What a Cas5 Surface Asks of a Nanobody

The surface covered here is a shallow, mostly greasy patch with polar backbone along its loops and positive charge at one edge. It belongs to the Type I-B CRISPR-associated protein Cas5 from Caldicellulosiruptor, and the binder is a nanobody, a single antibody domain that makes contact mainly through three loops, CDR1, CDR2 and CDR3. Every structure and binding outcome described here was computed from predicted interfaces; none has been measured. Residues are numbered sequentially along each chain.

Target sequence: MKVAVFDIKADFGFFGKFYSTSSPITYPFPPFPTIQGMVGAILGLDKKEYLDVLEYGKFRAGIRILTPVKKIRMGINHIDTKEGRWRPIKTKNRQPRTQMRFELLKDPCFRIYATHTSTNVFQKLVEFLQEHKSFFTLSMGLSEFLADFEFVGVFEAFEKDMPDDYVSLCTPIPLSYLDSKADTPLRIEAGKSYFKERMPLYMLRTREVIKYEDVIFEPTGKELLARPSSYVEVQNGENILLF

Starting nanobody: QVQLVESGGGLVQAGDSLRLSCAASGRAGENDLDGWFRQALGKEREFVAVINLGGSFIYYTDSVKGRFTISRDNAKNTVYLQMNSLKPEDTAVYYCARSNALYGPGIDNPNYVDYWGQGTQVTVSS

Structure prediction before any mutation:
């Protein structure tokens, strides 16, 4: 199969966990439905179109953390978007009643791996990436968090099953992708941190989330040594998981 | 399918207040955002404010911060926009909106709204 690879970055990101009853918090990297929307924006697909065209299974994607996941908290309602930089609002003797402190990603940068069963859709995505074109404005969770992207390339990729030994994986690992019969399916290594996040993986066209799954990731972007039940070998030298 | 019905628009003078209501036929889901967009004559529809089901996430466009307050009553499936210190530039058709926040590159992008109301006119004379 062929995989299109591009990097997306912004000064700030916010992939909100909107079910939270406390202050707004973010996912550490975009959930799969968010990646669908980002690719849809590049292709100029409205929401009804990309839910069909980029349907789970026809469209597959992976993500690599390229910069350390850095979370900061600040009052987002006080960001000065006119200058493209953050400025706190100066309060005299009392706090604003509606100030909200948001958990934001600082300097997020992610590598996106994208493939599609339709050659026409795939080639159109590659054309837009090569020409540095996005039909709709690309952002990192809020429209004021403008994102830029850089096309890396198109690579041949090979789906591999049941590796005989550990594989160094570039992407976060859903627990269901680990070989459940292996004694040590994830090898804990010195100098790495192992974080778990419950992520939405896919949604039906009705917007109902069918599946959440626990995902293991290394927050500085280091590779994880694991025994997956299957993985994708990309001819750029990366081993990845596609959702 | 969800139906959104706005009410409370009208003609007011600069400096006045107005409260918009949006009644929804169905409860918001955990990943839904409800909110308001507006469209002035000859302009594109623009984001005003959003709120999540629990009220823990609220976000406004810069031009309305400190003047407008979004709130909700989940027992009535209703979202409110309290508009204070109204200005002539606030004149627009105001649309209630619901969208799933997991999709799209930005929660304030009108291209990714799932459901729109019919709109209510707000006119602010100088």
């Amino acid at each position: 199969m062929k995989v299109a690879v591009f990097d997306i970055k912004a000064d700030f990101g916010f992939f909100g966990k909107f079910y939270s009853t406390s202050s707004p918090i973010t996912y550490p990297f975009p959930p799969f439905p968010t990646i669908q929307g980002m690719v849809g924006a590049i292709l100029g697909l409205d929401k009804k179109e990309y839910l069909d065209v980029l349907e789970y299974g026809k469209f597959r994607a992976g993500i690599r953390i390229l910069t350390p996941v850095k979370k900061i908290r600040m009052g987002i309602n006080h960001i000065d978007t006119k200058e493209g930089r953050w400025r706190p609002i100066k309060t005299k003797n009392r706090q604003p009643r509606t100030q909200m402190r948001f958990e934001l990603l600082k300097d997020p940068c992610f590598r996106i791996y994208a493939t599609h069963t339709s050659t026409n859709v795939f080639q159109k995505l590659v054309e837009f990436l090569q020409e540095h074109k996005s039909f709709f404005t690309l952002s990192m969770g809020l429209s004021e968090f403008l994102a830029d992207f850089e096309f890396v390339g198109v690579f041949e990729a090979f789906e591999k099953d049941m590796p005989d030994d550990y594989v160094s994986l570039c992407t976060p690992i859903p627990l269901s992708y680990l070989d459940s019969k292996a004694d040590t399916p994830l090898r804990i290594e010195a100098g790495k941190s192992y974080f778990k996040e419950r992520m939405p993986l896919y949604m039906l066209r009705t917007r109902e989330v069918i599946k959440y799954e626990d995902v293991i990731f290394e927050p500085t972007g280091k590779e994880l040594l694991a025994r997956p039940s299957s993985y994708v070998e990309v001819q750029n030298g990366e081993n990845i998981l596609l959702f | 399918q969800v139906q959104l019905v706005e009410s409370g628009g009208g003609l007011v003078q600069a400096g006045d207040s107005l409260r918009l209501s949006c009644a929804a036929s169905g409860r918001a889901g955990e990943n839904d955002l409800d909110g308001w967009f507006r469209q002035a004559l000859g302009k594109e529809r623009e984001f005003v404010a959003v709120i999540n089901l629990g009220g823990s996430f609220i976000y406004y466009t810069d031009s309305v911060k400190g003047r407008f307050t979004i709130s909700r009553d989940n027992a009535k499936n209703t979202v409110y926009l309290q508009m204070n210190s109204l200005k002539p530039e606030d004149t627009a058709v105001y649309y209630c909106a619901r969208s799933n926040a997991l999709y799209g590159p930005g929660i304030d992008n009108p291209n990714y709204v799932d459901y729109w109301g019919q709109g209510t006119q707000v006119t602010v004379s100088s």

On the target, helix residues P33, T34, G37, M38, A41 and Y50 form one side of the site, and strand residues F102, P200, M203 and Y212 form another. Loops supply F18 to S22 and S139 to S143, while K47 and R207 bring the positive charge. In the starting model, the nanobody's CDR1 and CDR2 lie over the F18 loop, with F57 packed among F14, F18, P24 and F102. CDR3 does most of the rest: L102 sits against P200 and M203, P105 and I107 hold the G141 loop, and D114 forms salt bridges with K47 and R207.

The first mutant carries S56P in CDR2 and P105V in CDR3. It is predicted to bind about as well as the parent sequence, which therefore stays unchanged. S56 hydrogen-bonds through its side chain to the backbone of S20 and S22; P56 cannot, and keeps only its packing on T21. P105 packs on A41 and S139 and makes backbone hydrogen bonds to S139 and G141, whereas V105 only grazes that area. The whole pose shifts and L102 gains packing on P33, but the contacts do not really explain why such losses cost so little.

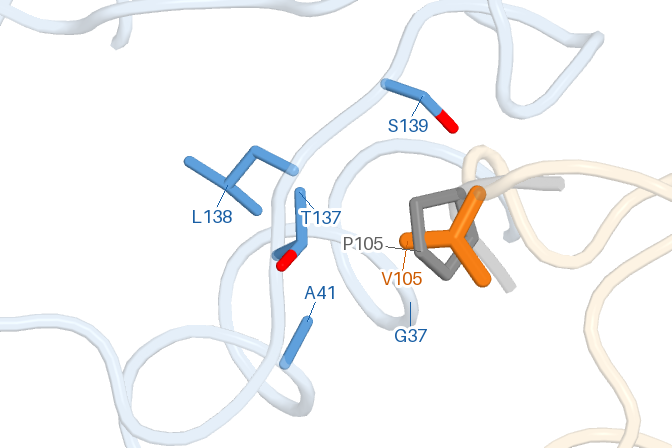
Close-up of P105V, with the old side chain gray, the new one orange and target residues G37, A41, T137, L138 and S139 blue. The close-ups each come from a single predicted structure, whose polar contacts are dashed; the text goes by what most predictions agree on, which may be fewer bonds.

Next come two CDR3 swaps, G104Y and I107Y. This mutant is much less likely to bind, by the model, and the parent sequence stands. G104 makes a backbone hydrogen bond to Y50, and I107 packs on F18 and L142 while its backbone bonds to that of G141. With both tyrosines in place, the model finds no placement it trusts, so no new contacts can be read. A likely reason is size: two bulky rings replace a glycine and a smaller greasy side chain. Which swap does more harm is unknown.

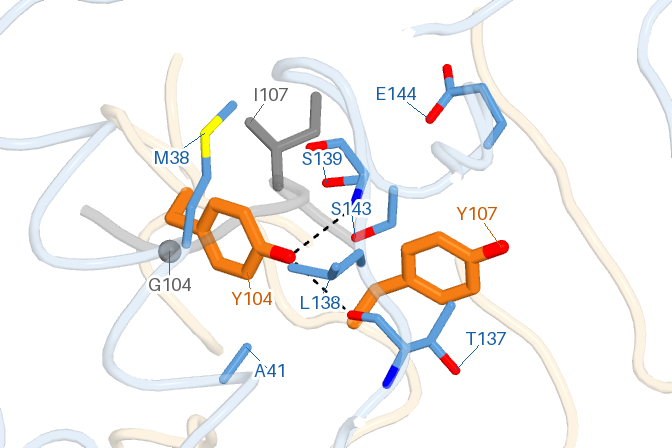
Close-up of G104Y and I107Y near target residues M38, A41, T137, L138, S139, S143 and E144.

Another mutant joins D32E in CDR1 to N100Y and D114Y in CDR3. The prediction is a large loss of binding, and nothing is carried forward. D32 only brushes R207, and N100 packs on it. D114 does more, pairing its negative charge with both K47 and R207. Tyrosine has no such charge, which may be part of the trouble, but the three swaps arrive together and the model again offers no reliable pose.

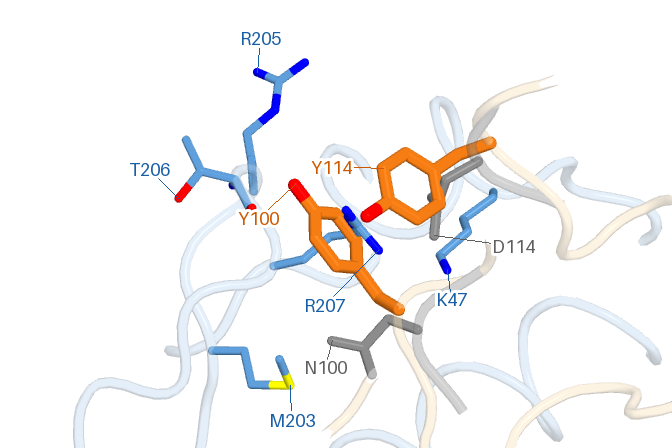
Close-up of N100Y and D114Y, laid onto the earlier design's pose, near target residues K47, M203, R205, T206 and R207.

The following mutant has four swaps: L33F in CDR1, and G104L, D114V and Y115I in CDR3. It too is predicted to weaken binding greatly, so the parent sequence is kept. L33 packs on F18, G104 bonds through its backbone to Y50, and Y115 has no steady contact with the target. D114V removes the charge that faces K47 and R207, a plausible contributor. No dependable interface is predicted, and the swaps cannot be judged separately.

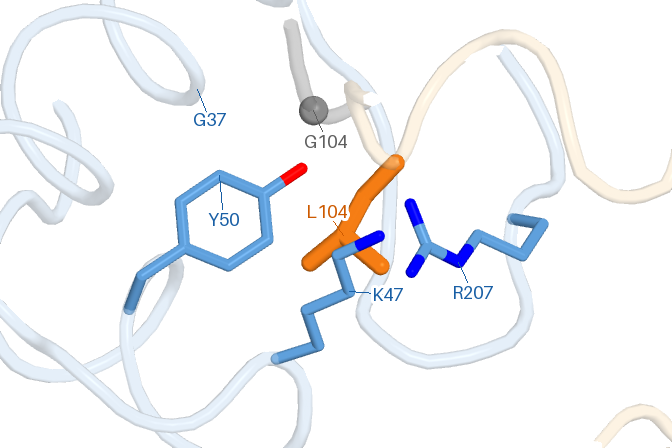
Close-up of G104L near target residues G37, K47, Y50 and R207.

Two swaps follow, N31G in CDR1 and Y115K in CDR3. By the model this mutant is far less likely to bind, and the parent sequence remains. N31 hydrogen-bonds to Y212 at the strand side of the site, and glycine has no side chain to do so. That may matter, yet Y115K changes a residue that does not steadily touch the target and could act in some other way. The pose is too uncertain to decide between them.

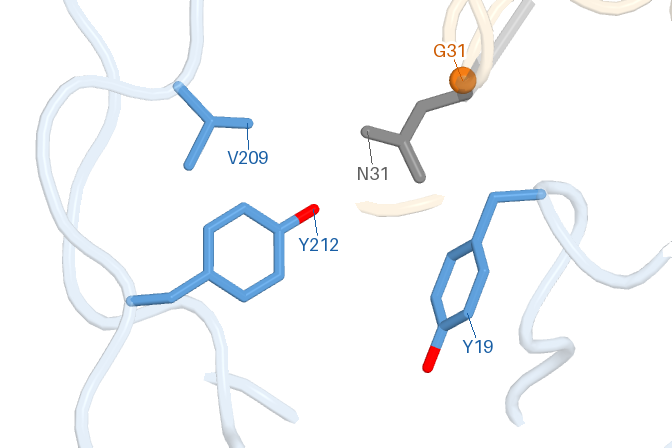
Close-up of N31G, laid onto the earlier design's pose, near target residues Y19, V209 and Y212.

The next mutant combines Y103G and N111H, both in CDR3. It is predicted to strengthen binding, and both swaps enter the parent sequence. Y103 spreads over P33, K47, Y50, L51 and M203; G103 gives up all that packing and makes a backbone hydrogen bond to Y50. H111 packs on F136 just as N111 does, and neighboring Y112 gains a backbone hydrogen bond to K47. Perhaps the large ring at 103 was more bulk than this spot needs, though the two swaps are not separated.

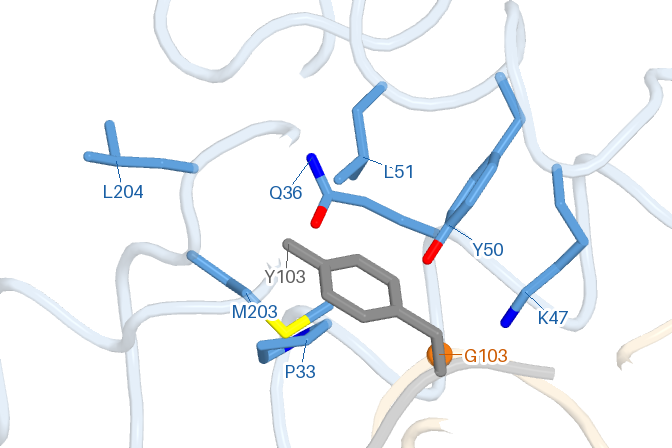
Close-up of Y103G near target residues P33, Q36, K47, Y50, L51, M203 and L204.

Now S56N and Y59F in CDR2 are joined by G104A and Y112F in CDR3. This mutant is more likely to bind, by the model, and all four swaps are carried forward. N56 keeps the side-chain bonds to the backbone of S20 and S22 and adds one to T21. F59 loses the hydrogen bond to E144 but still packs on I76 and L142, now with F102. F112 holds on to A41 and K47 as Y112 does, while A104 has no steady contact. The two phenylalanines suggest that, here, the ring can count for more than its hydroxyl, but no single swap earns the credit.

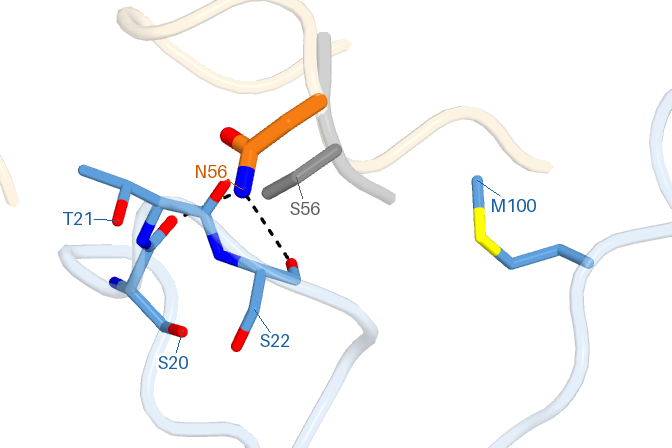
Close-up of S56N near target residues S20, T21, S22 and M100.

Another mutant brings together N31F in CDR1 with P105G and I107P in CDR3. It is predicted to weaken binding, so the parent sequence holds. F31 trades the hydrogen bond to Y212 for packing on P200, V209 and Y212. At the other end, G105 merely grazes S139 and G141, losing the packing on G37 and M38 and both backbone hydrogen bonds. P107 stays on L142 but loses F18 and the backbone bond to G141. The loosened grip on the G141 loop is a reasonable suspect, although F31 cannot be cleared.

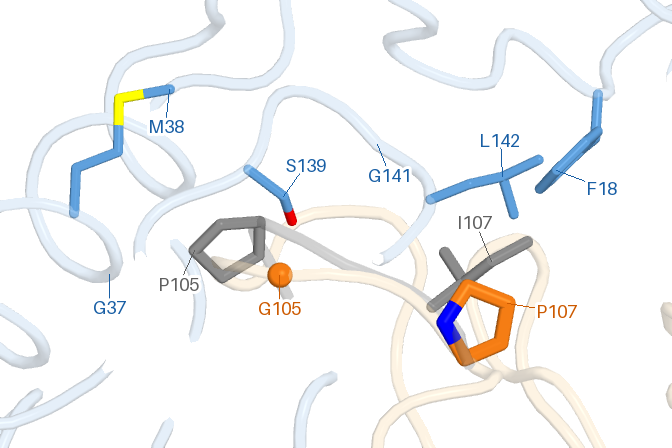
Close-up of P105G and I107P near target residues F18, G37, M38, S139, G141 and L142.

Next, N56S returns CDR2 to its original serine, alongside S99I and N109S in CDR3. The prediction is stronger binding, and the three swaps join the parent sequence. S56 keeps a side-chain hydrogen bond to the backbone of S20 and its packing on T21, but loses the bonds to T21 and S22. Neither I99 nor S109 steadily touches the target, and N109 had only brushed T137. G103 gains a backbone hydrogen bond to K47. These contacts do not account for the improvement.

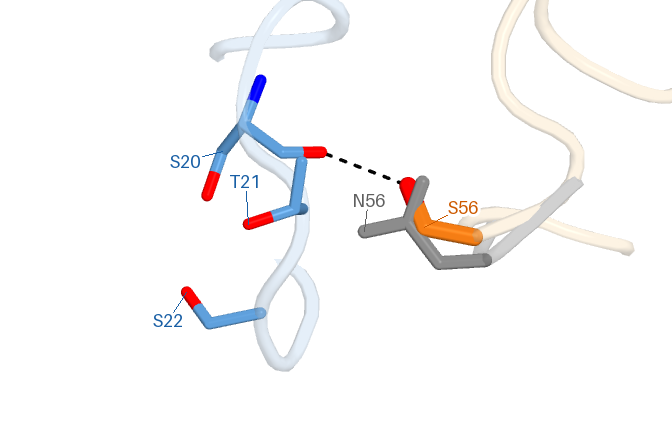
Close-up of N56S near target residues S20, T21 and S22.

Four neighboring CDR3 swaps come next: A101P, G106Y, I107F and D108L. This mutant is much less likely to bind, by the model, and the parent sequence stays. P101 packs on F18 as A101 does. Y106 turns to I79, and F107 moves onto F18, M100 and F102, giving up L142 and the backbone bond to G141. D108 hydrogen-bonds to S143 and its backbone; L108, which has no polar group in its side chain, only brushes M100. That loss may contribute, but the entire pose shifts, and new CDR1 bonds to R198, G16 and F18 do not rescue it.

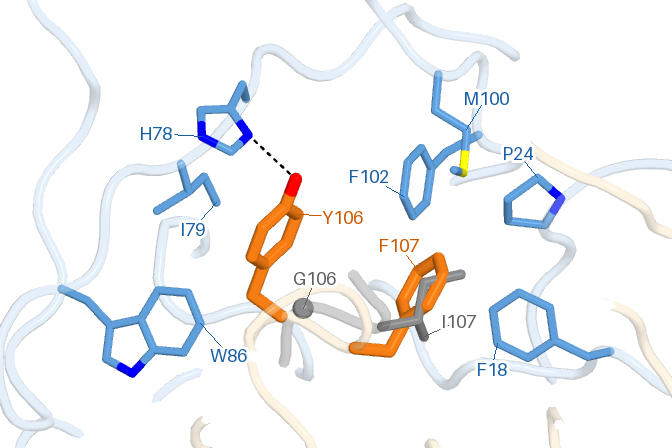
Close-up of G106Y and I107F, with the old binder laid onto the new pose, near target residues F18, P24, H78, I79, W86, M100 and F102.

The next mutant pairs N31R in CDR1 with L102G in CDR3. Binding is predicted to weaken greatly, and neither swap is kept. R31 preserves the hydrogen bond to Y212 and adds packing on it. L102 makes two backbone hydrogen bonds to T34 and packs on P200 and M203; G102 only grazes P33, T34 and M203. The missing greasy side chain is the likelier cause, though the pair was not split.

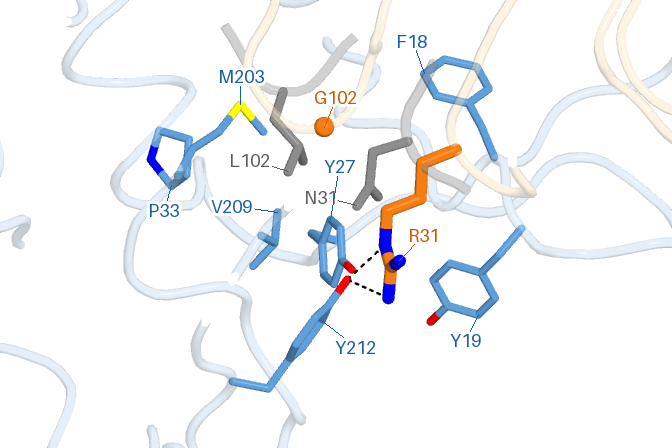
Close-up of N31R and L102G near target residues F18, Y19, Y27, P33, M203, V209 and Y212.

Two adjacent CDR3 swaps follow, P105Q and G106Y. By the model, this mutant is far less likely to bind, leaving the parent sequence as it was. Yet Q105 retains the packing and backbone bonds of P105 and adds a side-chain hydrogen bond to the backbone of T34, while Y106 packs on S139, L142 and S143, which G106 barely meets. Apart from G103's lost backbone bond to K47, the contacts look richer, so they do not explain the fall.

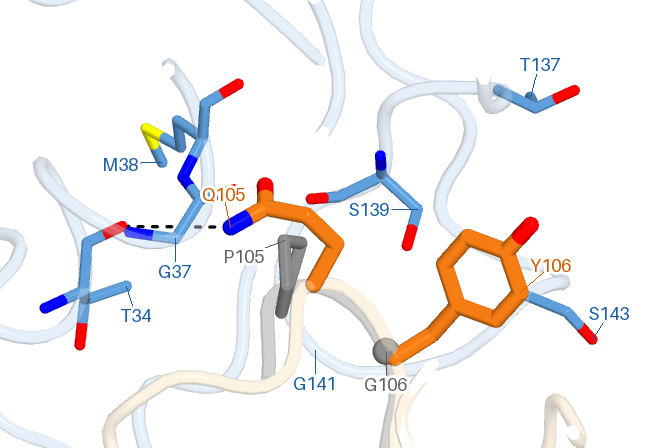
Close-up of P105Q and G106Y near target residues T34, G37, M38, T137, S139, G141 and S143.

Another mutant has I58V in CDR2 and L102S in CDR3. The predicted loss of binding is again large, and the parent sequence is retained. V58 brushes M100 exactly as I58 does. S102 keeps both backbone hydrogen bonds to T34 and packs on P33 and P200, but no longer on M203. A small polar side chain probably suits this greasy spot less well than leucine.

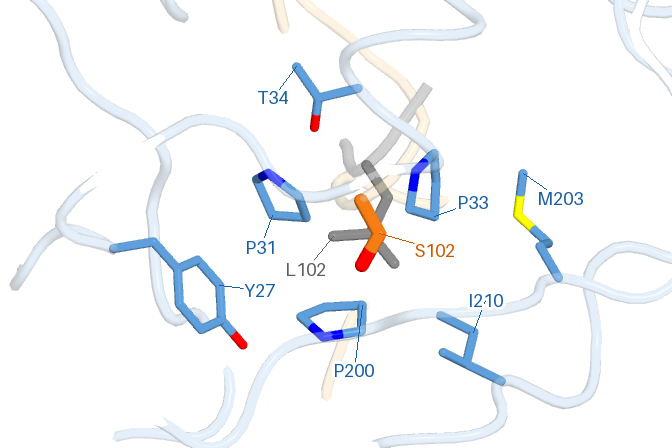
Close-up of L102S near target residues Y27, P31, P33, T34, P200, M203 and I210.

The next mutant carries N52E in CDR2 with L102F, F112W and D114E in CDR3. It is predicted to bind far less well, and the parent sequence is unchanged. E52 packs on F18 but loses the side-chain bond to its backbone. F102 keeps the bonds to T34 and packs on Y27, P33, P200 and V209 instead of M203. W112 spreads over G37, A41, K47 and Y50. E114 keeps its negative charge but pairs only with R207, not K47. That lost salt bridge may hurt; the four swaps cannot be told apart.

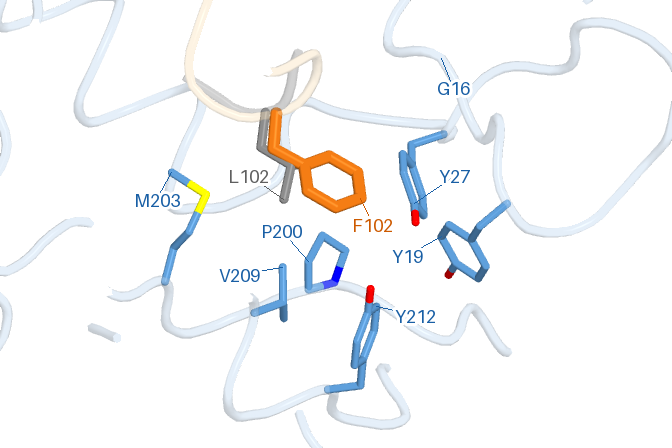
Close-up of L102F near target residues G16, Y19, Y27, P200, M203, V209 and Y212.

With all the mutants told, the best design overall is the one that gained N56S, S99I and N109S. It differs from the start by Y59F, S99I, Y103G, G104A, N109S, N111H and Y112F, and is predicted to bind far better.

Final nanobody: QVQLVESGGGLVQAGDSLRLSCAASGRAGENDLDGWFRQALGKEREFVAVINLGGSFIFYTDSVKGRFTISRDNAKNTVYLQMNSLKPEDTAVYYCARINALGAPGIDSPHFVDYWGQGTQVTVSS

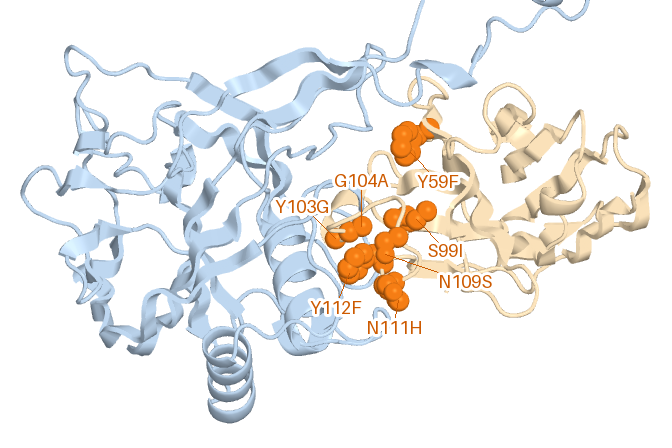
The whole final complex, with the target pale blue, the binder pale orange and the side chains that differ from the start shown as orange spheres.

For this target, the predictions favor a CDR3 that is greasy at its tip and negative at its edge. Position 102 wants leucine against P200 and M203: glycine, serine and phenylalanine all appear in much weaker mutants, even where the T34 bonds survive. Position 107 favors isoleucine, as tyrosine, proline and phenylalanine all come with losses. Position 114 favors aspartate, which reaches both K47 and R207; tyrosine, valine and even glutamate accompany large drops. Aspartate at 108 suits S143, though only leucine was tried instead. Most of these swaps came in company, so the lessons are leanings.

Small residues are favored at 103, 104 and 106: glycine at 103 and alanine at 104 belong to improved mutants, while tyrosine at 104 or 106 and leucine at 104 go with large losses. Proline at 105 is a sound choice, but valine costs little in its one pairing. In CDR2, phenylalanine works at 59, and 56 accepts serine, asparagine or, at least once, proline. Asparagine at 31 is the safer choice for meeting Y212. Above all, avoid bulk beside the G141 loop and the loss of negative charge facing K47 and R207, and do not take a longer list of contacts as proof of better binding.